The target is a bacterial cyclic-phosphate processing Receiver domain-containing protein.

Target sequence: MKLWLDDVRPAPPGWVQARTIEEAQRWLVTGEVEEASLDHDLGVEQPDGRALVRWMAQTGHWPKHRPVVHSMNPVGRMYMEGVIERYFGKRPEDA

Starting nanobody, numbered sequentially along the chain: QVQLQESGGGLVQPGGSLRLSCAASGTTFSDYPLGWYRQAPGKERELVASIITEESTYYAESVEGRFTISRDNVKNTLYLQMNSLKPEDTAMYYCRDYETKSWGQGTQVTVSS

The predicted pose of the binder on its target:
Amino acid sequence: MKLWLDDVRPAPPGWVQARTIEEAQRWLVTGEVEEASLDHDLGVEQPDGRALVRWMAQTGHWPKHRPVVHSMNPVGRMYMEGVIERYFGKRPEDA
Amino acid sequence: QVQLQESGGGLVQPGGSLRLSCAASGTTFSDYPLGWYRQAPGKERELVASIITEESTYYAESVEGRFTISRDNVKNTLYLQMNSLKPEDTAMYYCRDYETKSWGQGTQVTVSS
Repeated sequence: MKLWLDDVRPAPPGWVQARTIEEAQRWLVTGEVEEASLDHDLGVEQPDGRALVRWMAQTGHWPKHRPVVHSMNPVGRMYMEGVIERYFGKRPEDA
Repeated sequence: QVQLQESGGGLVQPGGSLRLSCAASGTTFSDYPLGWYRQAPGKERELVASIITEESTYYAESVEGRFTISRDNVKNTLYLQMNSLKPEDTAMYYCRDYETKSWGQGTQVTVSS
């Protein structure tokens, strides 16, 4: 399946919408997410997309393919892309 | 010691309907995802549908519009309503609990004239 994480913009056709980090995590633990496109800004009542990419790195619950970031927030995008670049496809480390 | 029991399979004519059920014992279904998979002879097991909530569902393209996944946490049961069945839907259908990583034993669905 293809996962779209965005609290405002609707998912493209054929994508599953998640509006929260928790909802995205619930899809990712299935092991069936092939592609993911992630926003940074998810509203004021919850953590932003950085929390999700850190969680993926810590737990190993990655999409099958490298996730992409569709955020318009340049600082948030850079952070998230950096975590993905460093940790995607690698086992969680003790350190 | 989670056990999942699928039921509701059978022989049905093309265009018919079946409702599959999956009951859990040894635990209660949480708000964690649940799924239905199927496997035809000589093929890999494939995802058919997954559910988090009634508002958060996924369907394989081959079944979208014909199949409906649902869950009843009071009855501790996962369902798959299958309408407009085709011969291509013939397979062993399996329940998946993603939290416990458990599979059911499967229920056979056969669609033929």

All structures and outcomes here are computed, not measured, and real binding may differ.

## Larger hydrophobics in CDR1 and CDR2

P33L+S50I+I52W ranks far lower than the starting sequence. In the starting nanobody, P33 of CDR1 rests against R26, V29 and T30 on a target helix. In CDR2, S50 meets the target's W27, and I52 meets both R26 and W27. The variant has no reliable pose, perhaps because three larger side chains crowd that helix.

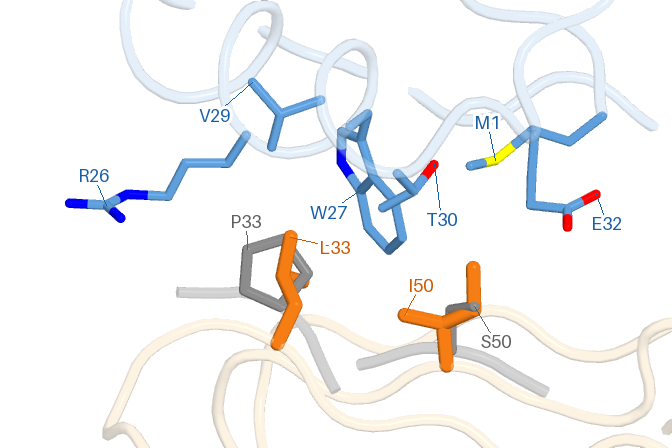
P33L and S50I near the target's R26, W27, V29 and T30, with old side chains gray, new ones orange and target residues blue. Dashes in these pictures mark polar contacts in a single prediction; a bond that most other predictions lack is treated as absent in the text.

## A glycine and a phenylalanine in CDR2

E55G+Y58F scores below the parent sequence. The nanobody's E55 makes no lasting contact, whereas Y58 covers the target's W27 and the strand residues M1 and V16. Phenylalanine keeps the ring, yet the complex becomes uncertain. Either the missing hydroxyl or glycine's flexibility could be responsible.

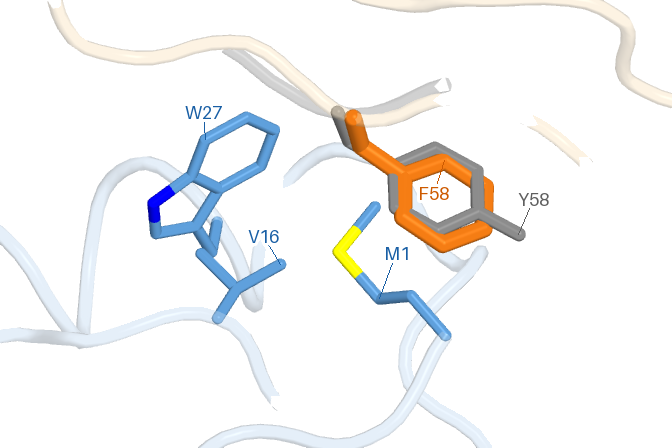
Y58F beside the target's M1, V16 and W27.

## Polar residues at 33 and 52

P33T+I52N is greatly inferior by the score, with no dependable placement. Both original side chains lie against the target helix, and their polar replacements may be costly to bury there. Threonine also gives up proline's restraint on the backbone.

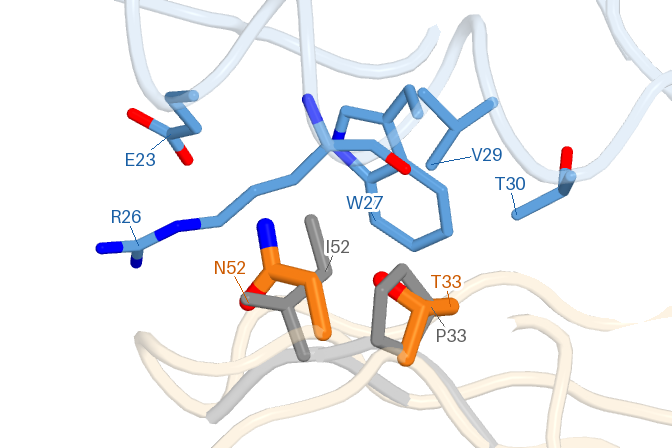
P33T and I52N laid onto the parent's pose, near the target's R26, W27, V29 and T30.

## Changes in CDR1 and CDR3

F29I+Y32D+E99I ranks about level with the parent sequence. Nanobody position 29 has no stable contact either way. Y32 lies against the target's V29, while its replacement only grazes R26, and the new I99 in CDR3 brushes V29.

The nanobody's I52 gains a backbone hydrogen bond to the target's R26, but its R71 comes near that same positive charge. P33 loses the target's R26 and T30, and Y58 loses V16. Gains and losses may cancel, and the changes are not kept.

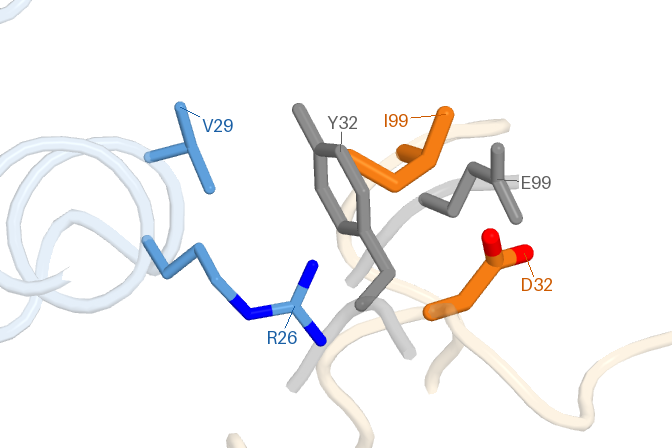
Y32D and E99I near the target's R26 and V29.

## Glutamine, leucine and methionine

P33Q+S56L+T57M is computed to be strongly unfavorable. Besides replacing the proline on the target helix, it removes the hydroxyl through which S56 in CDR2 hydrogen-bonds to the target's E23. Neighboring T57 only skims the target's V16 and W27. The variant cannot be placed reliably, and the cause stays unresolved.

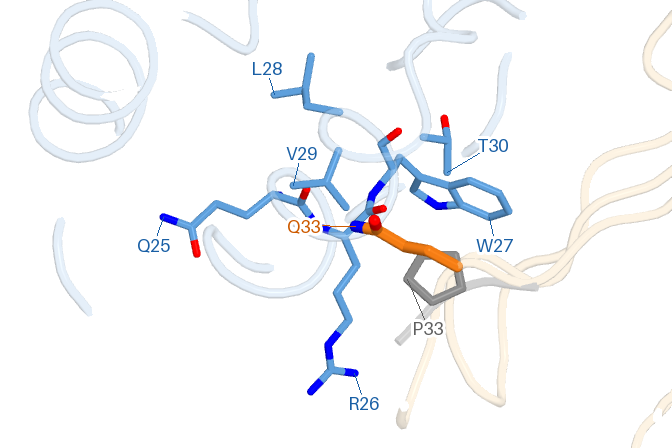
P33Q laid onto the parent's pose, near the target's R26, V29 and T30.

## Two phenylalanines

Y32F+S50F scores far below the parent sequence and yields no trustworthy complex. Y32F keeps the ring that meets the target's V29, while S50F puts a whole ring where a small serine meets the target's W27. Crowding at 50 seems the likelier problem, though it is not tested alone.

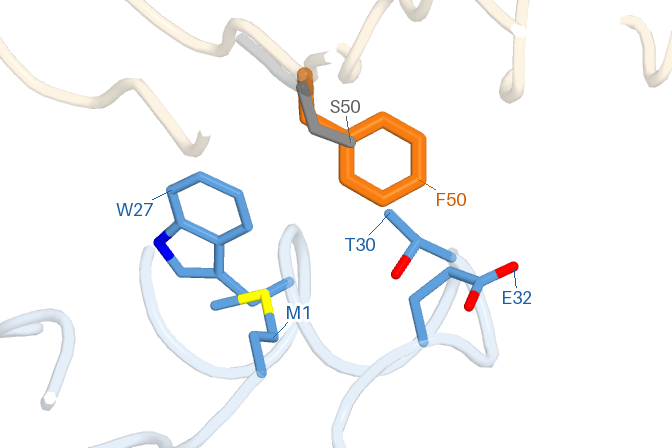
S50F among the target's M1, W27, T30 and E32.

## Moving an aspartate along CDR1

D31T+Y32D is computed to be roughly neutral and is not retained. The nanobody's D31 only grazes the target's R26, whereas T31 forms a backbone hydrogen bond with it, as does I52. Meanwhile, position 32 trades packing on the target's V29 for a faint touch on R26, and P33 loses the target's T30. Tyrosine at 32 appears dispensable.

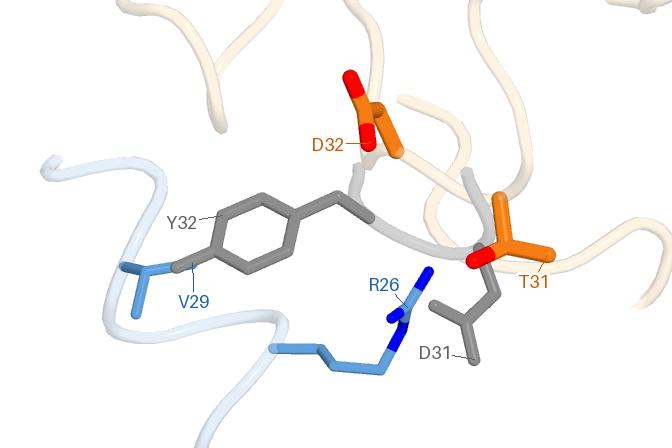
D31T and Y32D beside the target's R26 and V29.

## Aliphatic residues for two tyrosines

With Y32V+Y58M, the nanobody ranks much lower and has no convincing pose. The changes remove the rings that meet the target's V29 and its M1, V16 and W27 patch. Since Y32 has been replaced without penalty, suspicion falls on position 58, where flexible methionine may substitute poorly for a flat ring.

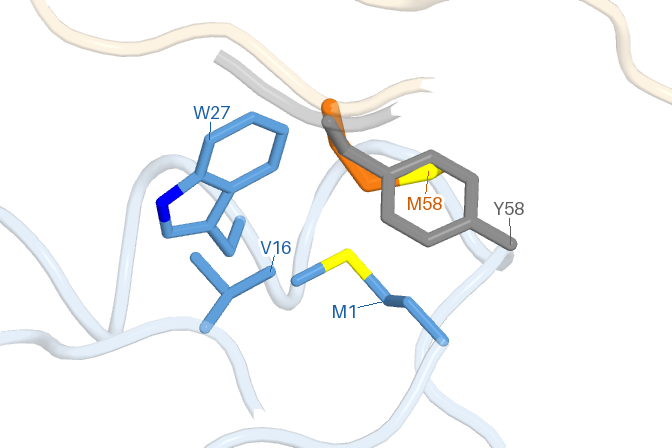
Y58M facing the target's M1, V16 and W27.

## Leucine and arginine in CDR2

S50L+Y58R is far inferior by the score. Both original residues touch the target's W27. Leucine adds bulk at 50, and arginine brings a charge to the largely nonpolar patch under 58. Either could explain why no clear pose emerges.

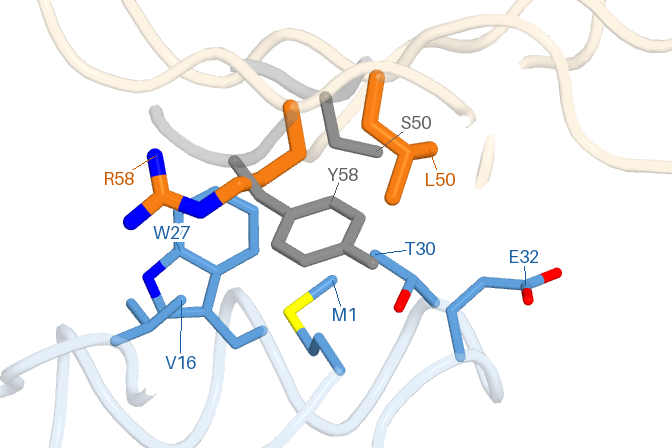
S50L and Y58R near the target's M1, V16, W27 and E32.

## Positions 31, 32 and 53

D31T+Y32H+T53P ranks higher and becomes the parent sequence. In CDR1, position 31 still only grazes the target's R26, H32 gives up the tyrosine's contact with V29, and P33 loses the target's T30.

The new contacts are in CDR2. Where T53 had no consistent partner, P53 packs against the target's R26. The unchanged E54 now forms a salt bridge with that arginine and lies against the target's E23. Proline may hold the loop so that the charges meet, although the three changes share the credit.

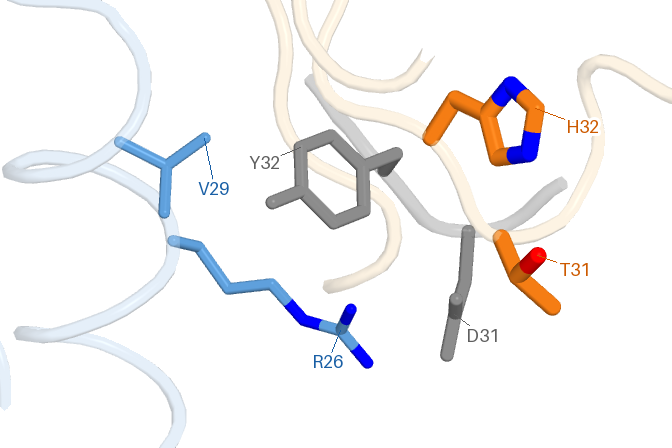
D31T and Y32H near the target's R26 and V29.

## Threonine and glycine in CDR2

S50T+E55G scores above the parent sequence, and both changes are carried forward. The nanobody's S50 by now only brushes the target's W27, whereas T50 packs against it. One extra methyl group plausibly fills a space too small for isoleucine, leucine or phenylalanine.

Position 55 has no lasting contact before or after, though glycine could ease the loop's turn. Its tolerance here points to Y58F as the likelier liability in the earlier pairing.

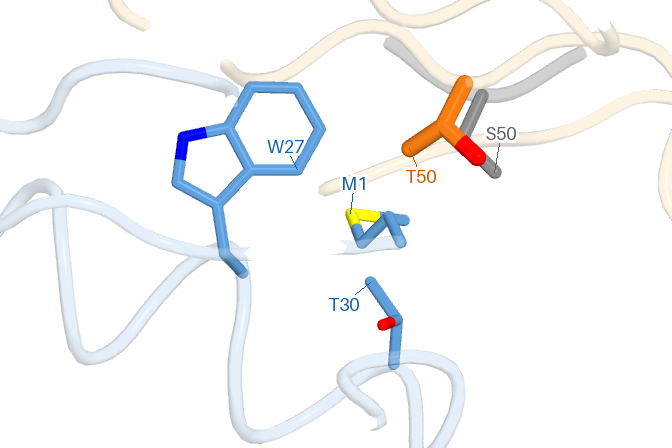
S50T beside the target's M1, W27 and T30.

## Tyrosine and aspartate in CDR1

T31Y+P33D is computed to be highly unfavorable. In the current parent sequence, T31 makes a backbone hydrogen bond to the target's R26 and P33 rests against it. Aspartate might seem a good partner for arginine, but no reliable pose results. As with the other replacements of P33, losing the compact, rigid ring may matter.

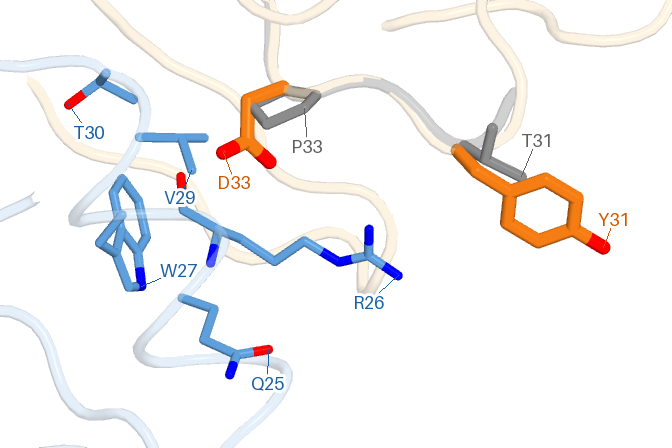
T31Y and P33D laid onto the parent's pose, near the target's R26, V29 and T30.

## Isoleucine at 31, arginine at 53

T31I+P53R ranks far below the parent sequence. I31 packs on the target's R26 in place of the backbone hydrogen bond, and R53 sets a positive charge beside that arginine where proline had packed. The pose shifts, and the nanobody's E54 loses its salt bridge and its contact with the target's E23. Repulsion is a plausible cause, outweighing any relief as E54 leaves the target's negative E22.

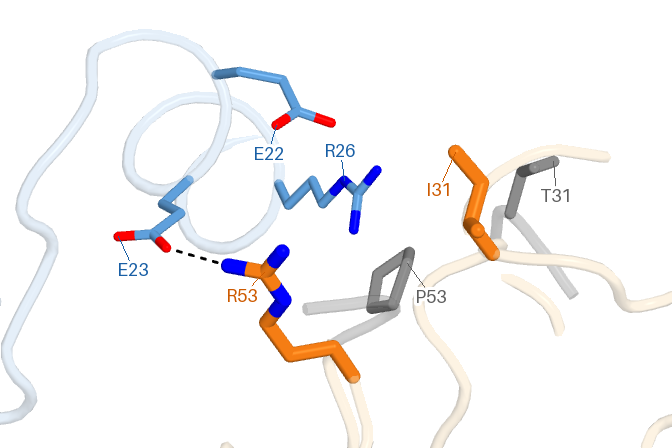
T31I and P53R near the target's E22, E23 and R26.

## Aromatics at 54 and 98

E54Y+Y98F is heavily inferior by the score, and its placement is uncertain. Tyrosine at 54 cannot form a salt bridge with the target's R26. In CDR3, Y98F removes the hydroxyl from a ring resting on the target's T30. The lost charge is the readier explanation, but either change may contribute.

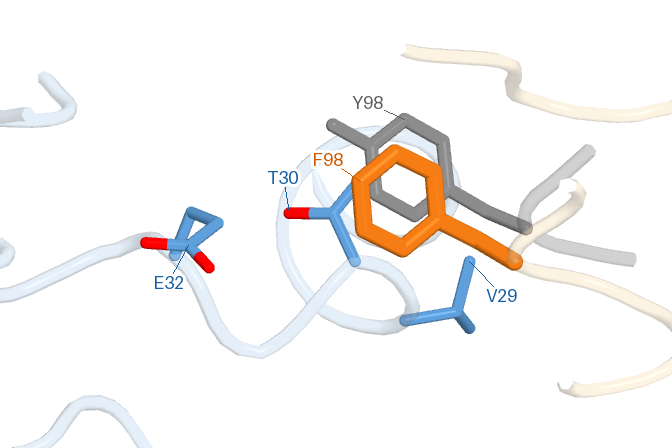
Y98F near the target's V29, T30 and E32.

## Asparagine at 31, arginine at 54

T31N+E54R scores well below the parent sequence. N31 only skims the target's R26, without the backbone hydrogen bond. R54 might have paired with the target's E22 or E23, but finds no steady partner. This suggests that pairing with R26 matters more at this position than complementing the nearby acids.

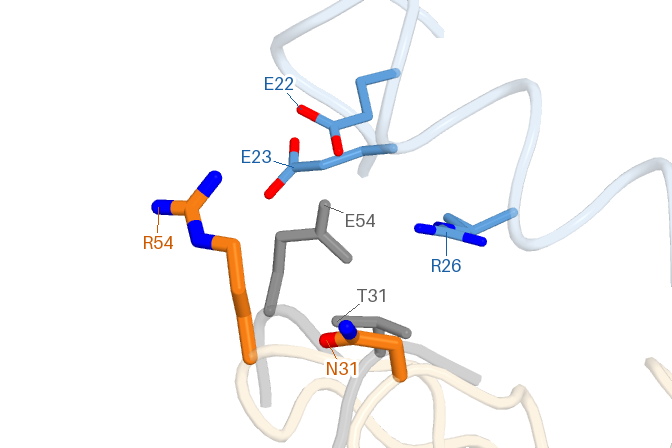
T31N and E54R near the target's E22, E23 and R26.

## Two arginines

Y58R+Y98R ranks far lower, with no credible pose. The nanobody loses one ring over the target's M1, V16 and W27 and another over its T30. Long, charged side chains probably cover these uncharged surfaces poorly.

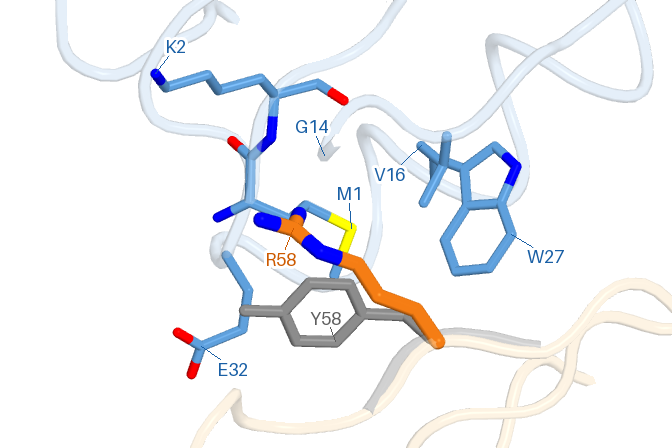
Y58R laid onto the parent's pose, near the target's M1, V16 and W27.

## Leucine and alanine in CDR2

P53L+E54A is computed to be very unfavorable. L53 still packs against the target's R26, but A54 loses the glutamate's salt bridge and has no stable contact. Packing at 53 seems insufficient without the neighboring charge, proline's rigidity, or both.

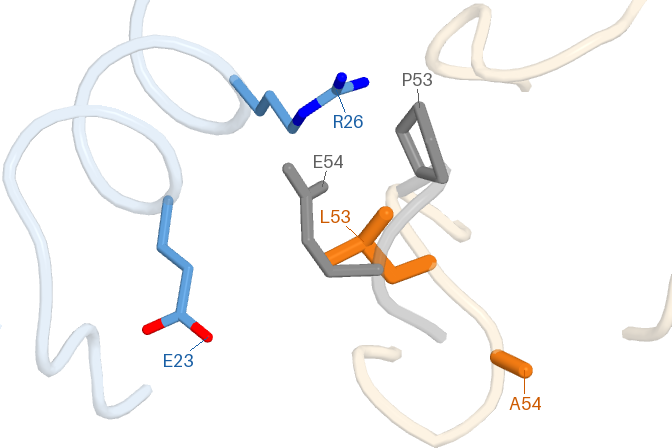
P53L and E54A near the target's E23 and R26, with the parent nanobody laid onto the new pose.

## Threonine and tryptophan in CDR2

I52T+Y58W scores far below the parent sequence. T52 still meets the target's R26 and W27, W58 still covers M1, V16 and W27, and the nanobody's S56 gains contact with W27. T31 loses its backbone hydrogen bond to the target's R26, while E54 moves away from the target's E22. These modest differences do not readily explain so large a drop.

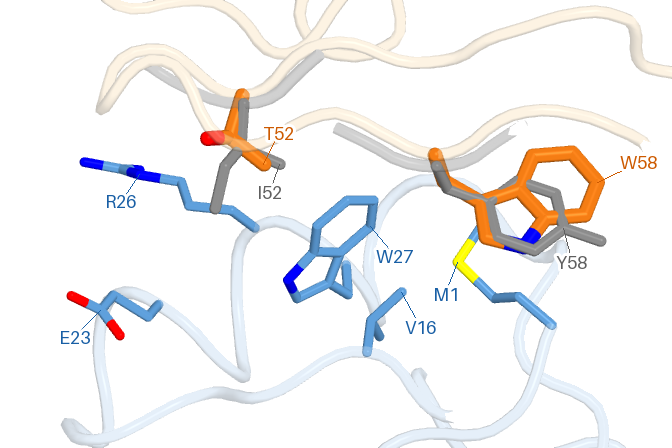
I52T and Y58W near the target's M1, V16, R26 and W27.

## What this target wants

The best design carries D31T+Y32H+S50T+T53P+E55G. It ranks far higher than the start, with moderate confidence in its predicted interface.

Final sequence: QVQLQESGGGLVQPGGSLRLSCAASGTTFSTHPLGWYRQAPGKERELVATIIPEGSTYYAESVEGRFTISRDNVKNTLYLQMNSLKPEDTAMYYCRDYETKSWGQGTQVTVSS

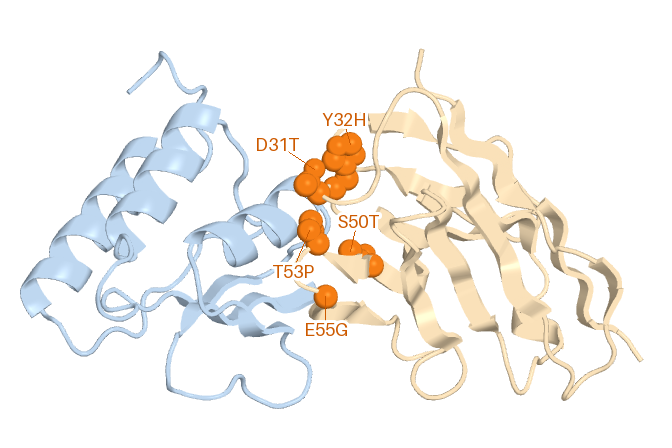
The final complex, with the target pale blue, the nanobody pale orange and changed side chains as orange spheres.

The predictions favor a close fit around R26 and W27 on the target helix. R26 is met by the nanobody's T31 through a backbone hydrogen bond, by P33, I52 and P53 through packing, and by E54 through a salt bridge. An acid at 54 is favored despite the target's nearby E22.

The target's W27 appears to suit a small threonine at 50, a branched hydrophobic isoleucine at 52 and a tyrosine at 58, which also covers the target's M1 and V16. Y98 rests on the target's T30. The untested framework residues Y37 and L47 pack against the target's loop residue E32, with Y37 adding a hydrogen bond. Nanobody positions 32 and 55 need no direct contact.

The predictions argue against bulk at 50, positive charge at 53 or 54, and replacing P33, I52, E54, Y58 or Y98, even with similar residues. Because every variant combines changes, these preferences for individual positions remain inferences.